Biochemist: The target is adenylyl-sulfate kinase from Alphaproteobacteria.

Its sequence is: MKQVVIVNGVPASGKSTVSGKLTTFLNQAGICAVPLALDTIKEGLYAEIGIGDRDHNRMLGRASYYAIFDAIAAFPETHVALVDAWHGFQPPEVLSRHLERAGIERVIEVWCAVSPDTAAERYRSRIRHPGHPPASYAEELRELVRSARPLEQFGPVVTVNTEEVFDPAICNRLLDLLEL

The starting minibinder is: GELTPEEKELRAYAKKLIAEIQKEIEAVAQEIEENGKPSEEHLKELKKLIIEIALVGAKLFAFLPEDKKAFDN

Backbone model:
């Protein structure tokens, strides 16, 4: 069966670090895990088309999300994509349609948990692509963190507290949830 | 609807990109089997191909009638 890991969390929740660690572990275990980050694809679109107003940037985000799942549709069942994104930005029906189009039968959600203060501090202090909201967004991010939660409806959830040292047991938990 | 010549060309290009993705992901699988990790070169090429598919999608979205562009306004 075709499987995907959605590495989910708000901006600055540590998703890329978690996705990288999980991918490395799975590859070392002989599993063909492939990391796909929405922000990487979207930044490539900005380089080709340019940054625009809010509606333009949202359209490029949707195109990037669509293209990731087009690629996954072409993956053999032996491959496991790790899709690193804030998946809660859109209605869950959007993800549901992409999962169906890609022939994905199993989803594991890795939820990257962070406190409002840590997320805001990380966001304020990092260098970011000009297509992403500026440092002043850190205050809106606090409120988002308070309301954000995993999707849960697509499959089992593994919570990772990114304020703590990465626990290797998370890797074994993910491996146990995958149907290999 | 019947597709315009431009839409047909974009869709044909997308199919070629998908075929290239399959080649890259096969190479990634072989490298993981042999070395326990893929090369950065194949991962970069995969991401580049996905960016190209996204460009095609953005262009195809621009061909939608205004009443179908729910997010334009």

Structural biologist: All structures here, and all verdicts on whether a mutation strengthens, weakens or maintains binding, are computed rather than measured.

Biochemist: The first round puts I51Y and F71W into the binder. What happens?

Structural biologist: Binder I51, in helix 2, rests on target I41 and G44, while loop residue F71 has no consistent partner. The pair is predicted to destabilize the complex greatly. Y51 trades target I41 for E48, and W71 reaches target V94. The tyrosine ring may fit poorly where isoleucine sat.

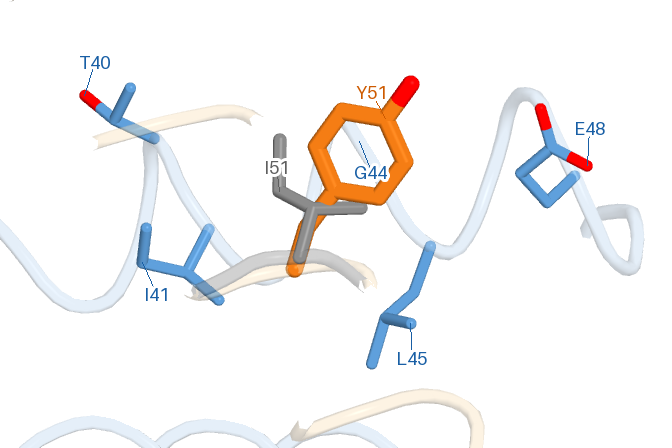
I51Y near target I41, G44 and E48, with the old side chain gray, the new one orange and target residues blue. These views use one predicted model apiece and draw its polar contacts as dashes; a bond that most other predictions lack is treated as absent in the text.

Biochemist: What about I18R, I21F and A54D?

Structural biologist: In helix 1, I18 grazes target D70 and A74, and I21 meets target A71. In helix 2, A54 touches target L45. Strong destabilization is predicted, and no reliable binding pose emerges. Burying aspartate against leucine is a plausible cause, though the mutations are not separated.

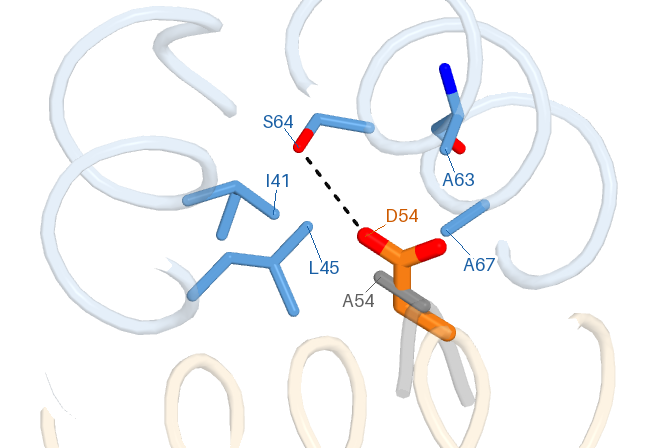
A54D among target I41, L45 and A67.

Biochemist: And I32A, I50V and F71D?

Structural biologist: I32, in helix 1, contacts target N27, G30 and C32. I50, in helix 2, nestles among target L36, I41, A67, I68 and A71. Binder F71 is unengaged. This round is predicted to destabilize the complex severely. A32 only skims target C32, and V50 loses target L36 and A71, although binder P38 gains target N27. The smaller side chains probably leave gaps.

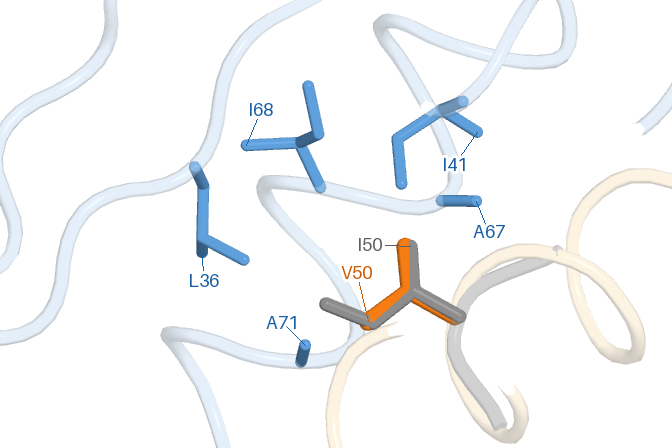
I50V with target L36, I41, A67, I68 and A71.

Biochemist: How do I50E, A54S and F61L fare?

Structural biologist: I50 occupies that hydrophobic patch, A54 meets target L45, and F61, further along helix 2, has no lasting contact. The complex is predicted to be much less stable, and the binder cannot be placed with confidence. A likely contributor is the cost of stripping water from glutamate in nonpolar surroundings.

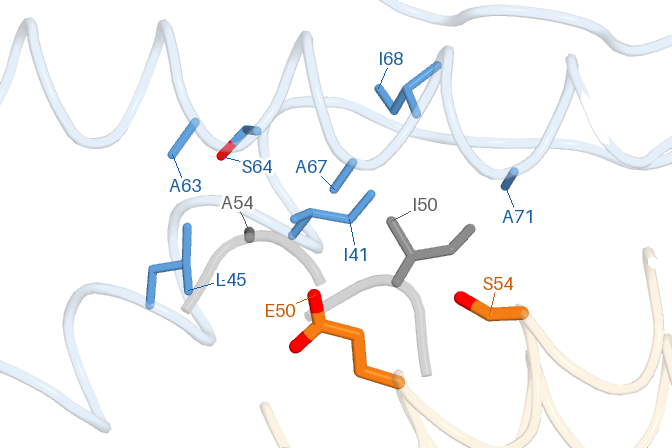
I50E and A54S beside target I41, L45, A67 and I68.

Biochemist: What follows from I32V with K48R?

Structural biologist: I32 lies against target N27, G30 and C32, while K48, in helix 2, has no regular partner. Together the mutations are predicted to stabilize the complex greatly, so this design becomes the parent, the basis for further mutation. V32 keeps the same neighbours and R48 remains unengaged, so their contacts do not explain the gain.

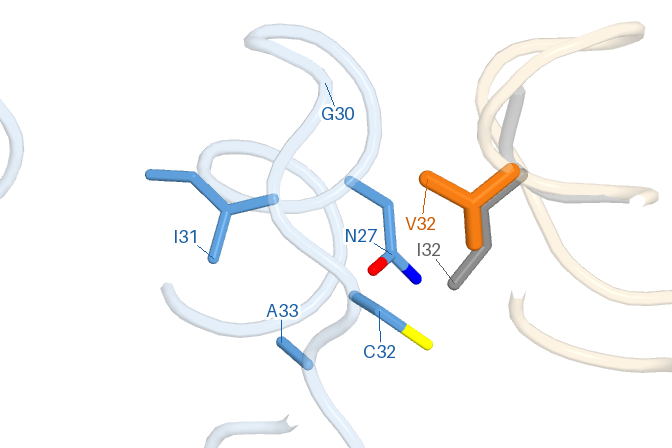
I32V beside target N27, G30 and C32.

Biochemist: On that parent, what do I21V and F61M do?

Structural biologist: I21 touches target A71, and F61 now leans on target M59. Predicted stability is about the same, so the parent stays. Both replacements keep those partners, suggesting some freedom in hydrophobic shape here.

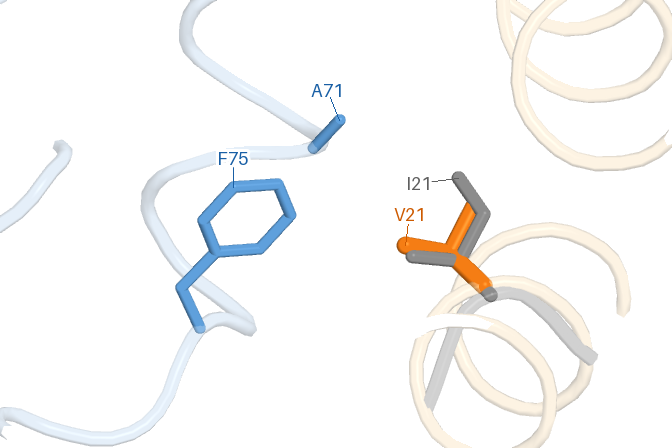
I21V near target A71 and F75.

Biochemist: What about I25V and V32Y?

Structural biologist: I25, in helix 1, lies against target F75 and P76 and makes a backbone hydrogen bond to H79. V32 meets target N27, G30 and C32. A large destabilization is predicted. Y32 hydrogen-bonds to the target backbone at N27, G30 and I31, and binder L46 gains target F75, but V25 loses the H79 bond. The new bonds may not repay that loss or the cost of accommodating a ring.

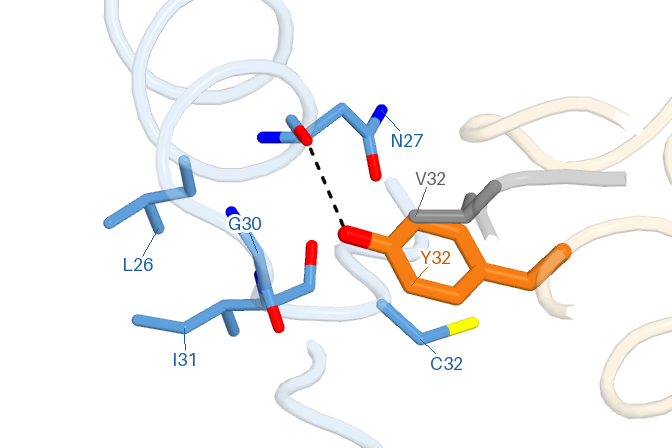
V32Y with target N27, G30, I31 and C32.

Biochemist: And V32I with F61I?

Structural biologist: V32 has those same partners, and F61 contacts target M59. The pair is predicted to destabilize the complex. All these contacts persist, leaving the cause unclear, although a preference for valine over isoleucine at binder position 32 would also fit the I32V round.

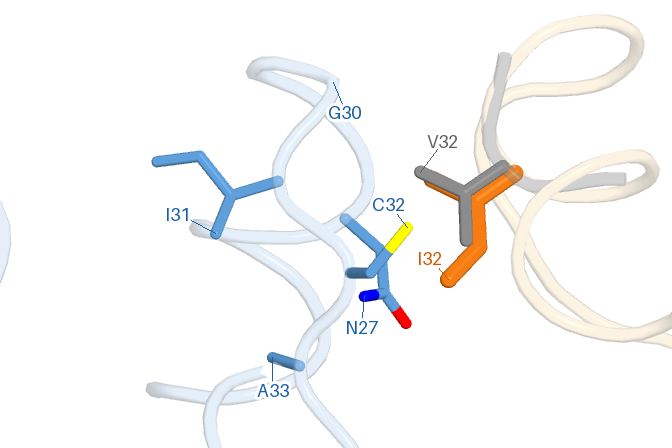
V32I near target N27, G30 and C32.

Biochemist: How do I21K and L46V turn out?

Structural biologist: I21 sits on target A71, while L46, in helix 2, brushes target V34, L36 and F75. Computed stability is essentially unchanged, and the parent is kept. K21 disengages and V46 settles on target F75. Binder I25 exchanges target P76 and H79 for A71 and A74, V32 loses target N27, and Q22 bonds to the backbone of target D70. These gains and losses may cancel.

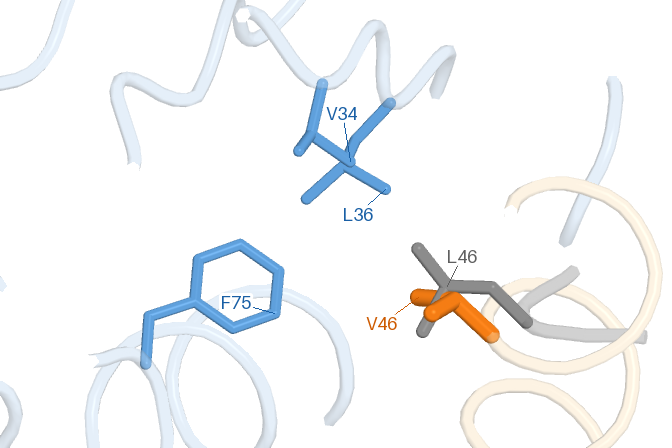
L46V beside target V34, L36 and F75.

Biochemist: What happens with A58G and K68R?

Structural biologist: A58, in helix 2, touches target M59, and loop residue K68 has no steady partner. The mutations are predicted to destabilize the complex sharply. Neither new residue holds a contact, the binder shifts, and its L55 loses target I49. Glycine removes a methyl group and tends to loosen helices, which could account for this.

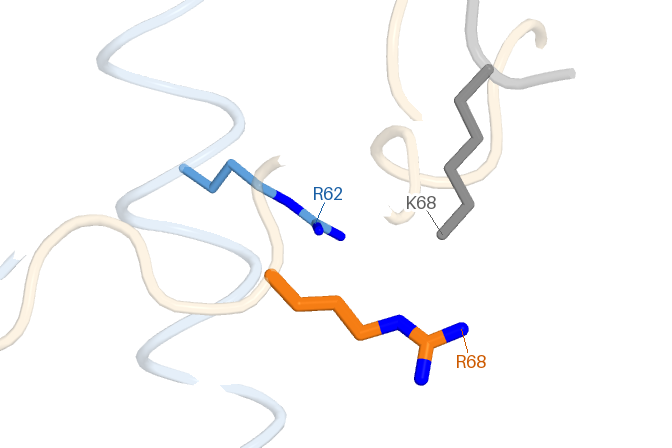
K68R near target R62, with the old binder overlaid on the new pose.

Biochemist: And V32M, A54F and D72L?

Structural biologist: V32 adjoins target N27, G30 and C32, A54 faces target L45, and loop residue D72 is unengaged. Predicted stability falls steeply, with no dependable pose. Phenylalanine may be too large for the space alanine occupies, though the other mutations could contribute.

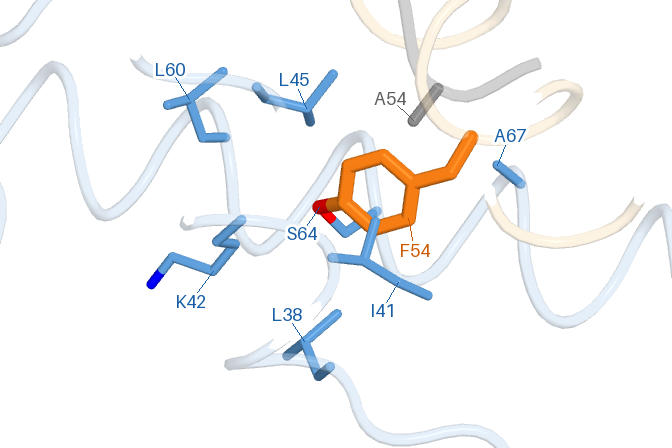
A54F among target I41, L45, L60 and S64.

Biochemist: What do I21F, V28M and G57Y bring?

Structural biologist: In helix 1, I21 meets target A71 and V28 meets target C32. G57, in helix 2, has no consistent contact. The predicted effect is roughly neutral, so none is carried forward. F21 adds target F75, and M28 adds target V34. Y57 lies along target A63, Y66 and A67 and hydrogen-bonds to D70. Other contacts form too, but binder I50 loses target L36, perhaps offsetting the broader interface.

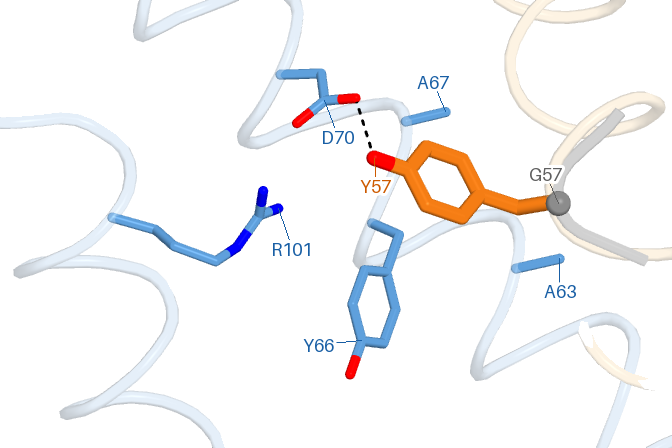
G57Y with target A63, Y66, A67 and D70.

Biochemist: How about K47Q, I50T and L55E?

Structural biologist: All lie in helix 2. K47 skims target T40 and I41, I50 fills its hydrophobic patch, and L55 covers target L45, E48 and I49. This set is predicted to destabilize the complex heavily, leaving the pose uncertain. Threonine probably suits the patch poorly, and glutamate could repel target E48.

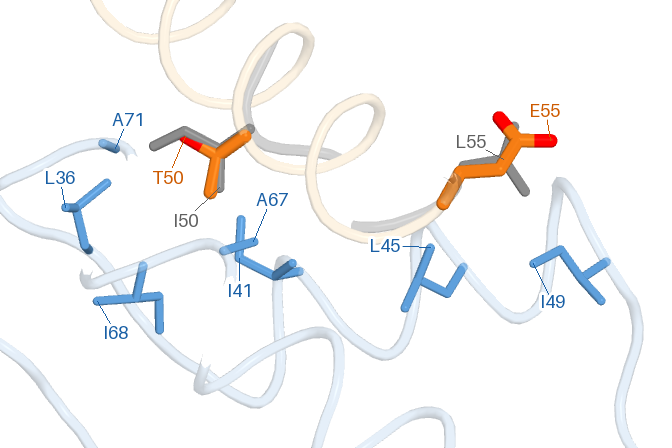
I50T and L55E near target L36, I41, L45 and I49.

Biochemist: And I51M with L55N?

Structural biologist: I51 contacts target I41 and G44, and L55 spans target L45, E48 and I49. The prediction is a major loss of stability. M51 swaps target I41 for T40, while N55 retains only target E48. Lost hydrophobic packing is the likely reason.

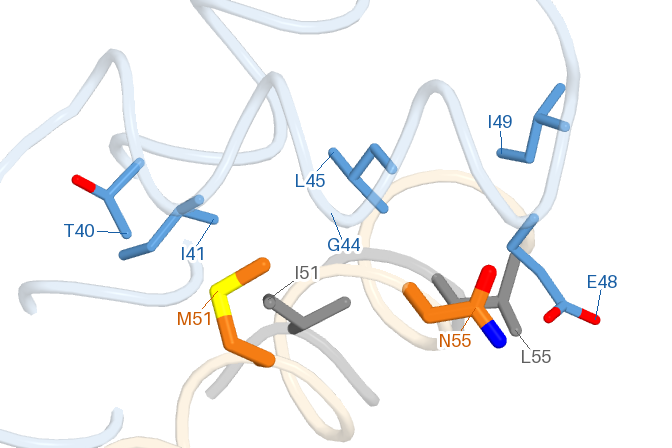
I51M and L55N along target I41, G44, L45, E48 and I49.

Biochemist: What comes of P38Q and I53W?

Structural biologist: P38, in the loop between the binder's helices, grazes target N27. I53, in helix 2, rests on target A67 and D70. The complex is predicted to be greatly destabilized, with no trustworthy pose. Tryptophan may crowd the target helix, or losing proline may loosen the loop.

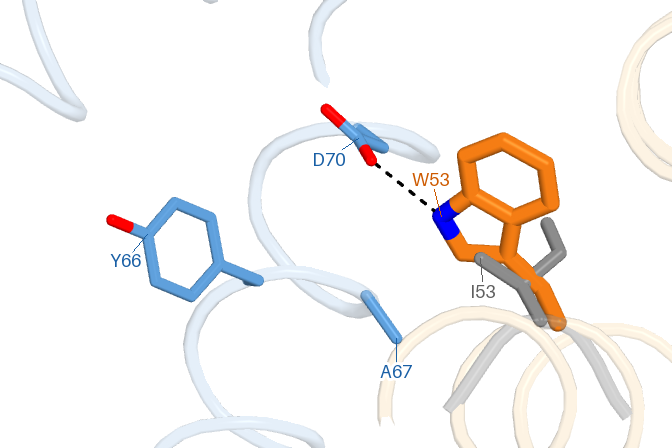
I53W beside target Y66, A67 and D70.

Biochemist: What about Q22F and I51V?

Structural biologist: Q22, in helix 1, contacts target A74, and I51 meets target I41 and G44. Pronounced destabilization is predicted. F22 only brushes target A74 and P76, V51 keeps its partners, and binder F61 gains target R62. Packing may be looser, but the contacts hardly explain so large an effect.

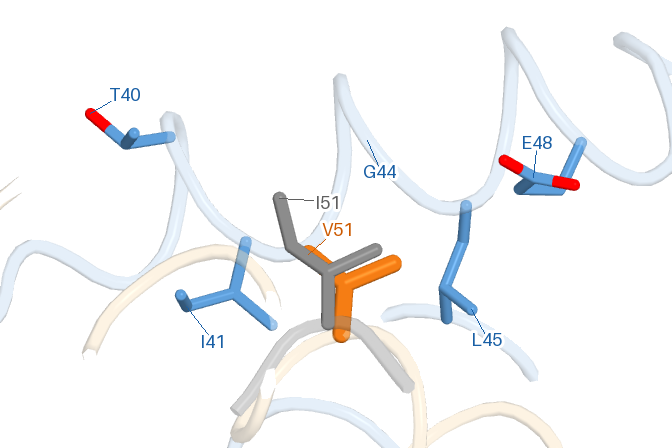
I51V near target I41 and G44.

Biochemist: How do V32L, K47H and I50L fare?

Structural biologist: V32 touches target N27, G30 and C32, K47 skims target T40 and I41, and I50 sits in its patch. They are predicted to destabilize the complex when mutated this way. H47 meets target T40 and hydrogen-bonds to the backbone of A37, but L32 loses target G30, and L50 loses target L36, I68 and A71. Leucine matches isoleucine in size, so branching may matter at binder position 50.

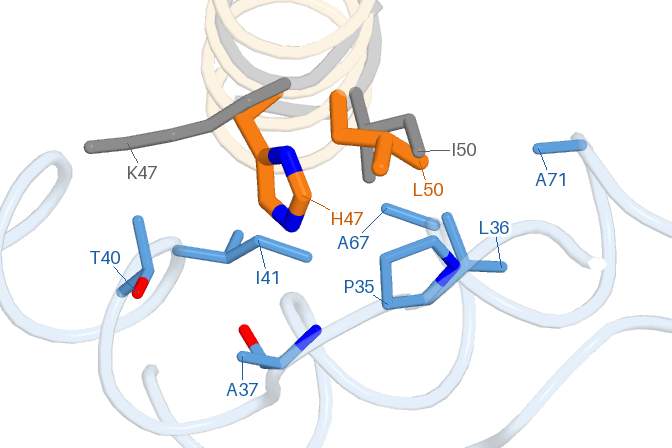
I50L and K47H with target L36, A37, T40, I41 and A67.

Biochemist: And G57R, A58V and F71L?

Structural biologist: G57 is unengaged, A58 touches target M59, and in this parent F71 rests on target Y66. The combination is predicted to stabilize the complex and becomes the parent. R57 lies against target A63 and Y66 and forms a salt bridge with D70, despite the like charge of target R101 nearby. V58 reaches target I49, M59 and L60, while L71 disengages. The salt bridge and fuller packing probably outweigh the costs, though neither is tested alone.

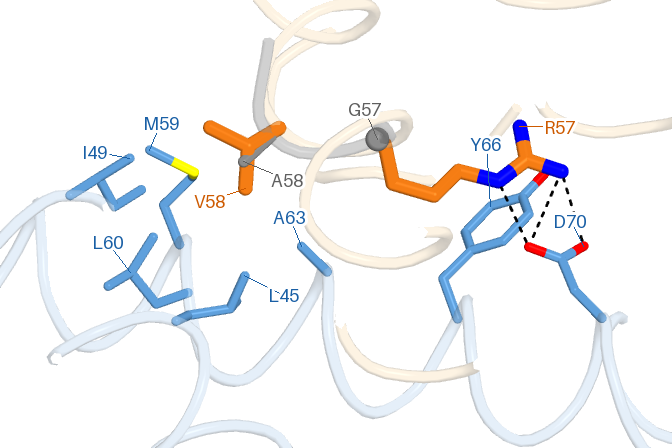
A58V and G57R among target I49, M59, L60, A63, Y66 and D70.

Biochemist: Which design comes out best overall?

Structural biologist: This one, carrying I32V, K48R, G57R, A58V and F71L. It is predicted to form a far more stable complex than the starting binder, and its interface is modelled with confidence.

Its sequence is: GELTPEEKELRAYAKKLIAEIQKEIEAVAQEVEENGKPSEEHLKELKRLIIEIALVRVKLFAFLPEDKKALDN

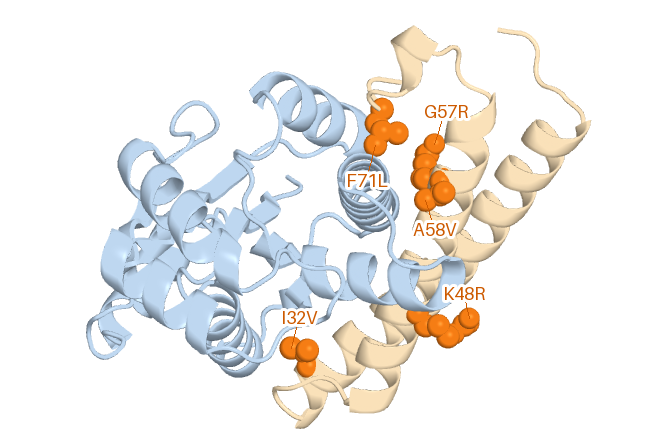
The whole final complex, with the target pale blue, the binder pale orange and side chains that differ from the start as orange spheres.

Biochemist: So what does this target want from a binder?

Structural biologist: The predictions favor a closely fitted hydrophobic face on helix 2, though grouped mutations make each preference an inference. That means isoleucine at 50 for the patch around target L36 and I68, isoleucines at 51 and 53 against target I41 and A67 respectively, and a small alanine at 54 with leucine at 55 over target L45. They also favor arginine at 57, pairing with target D70, together with valine at 58 by target I49, M59 and L60.

On helix 1, they favor glutamine at 22 by target A74, isoleucine at 25 by target F75 and P76, and a compact valine at 32 by target N27, G30 and C32. Binder position 21 appears more tolerant.

They argue against acidic or polar residues at binder positions 50, 54 and 55, aromatic bulk at 51, 53 and 54, and glycine at 58. Extra hydrogen bonds bring no predicted gain in the rounds where the existing contacts of binder position 25 or 50 are disturbed.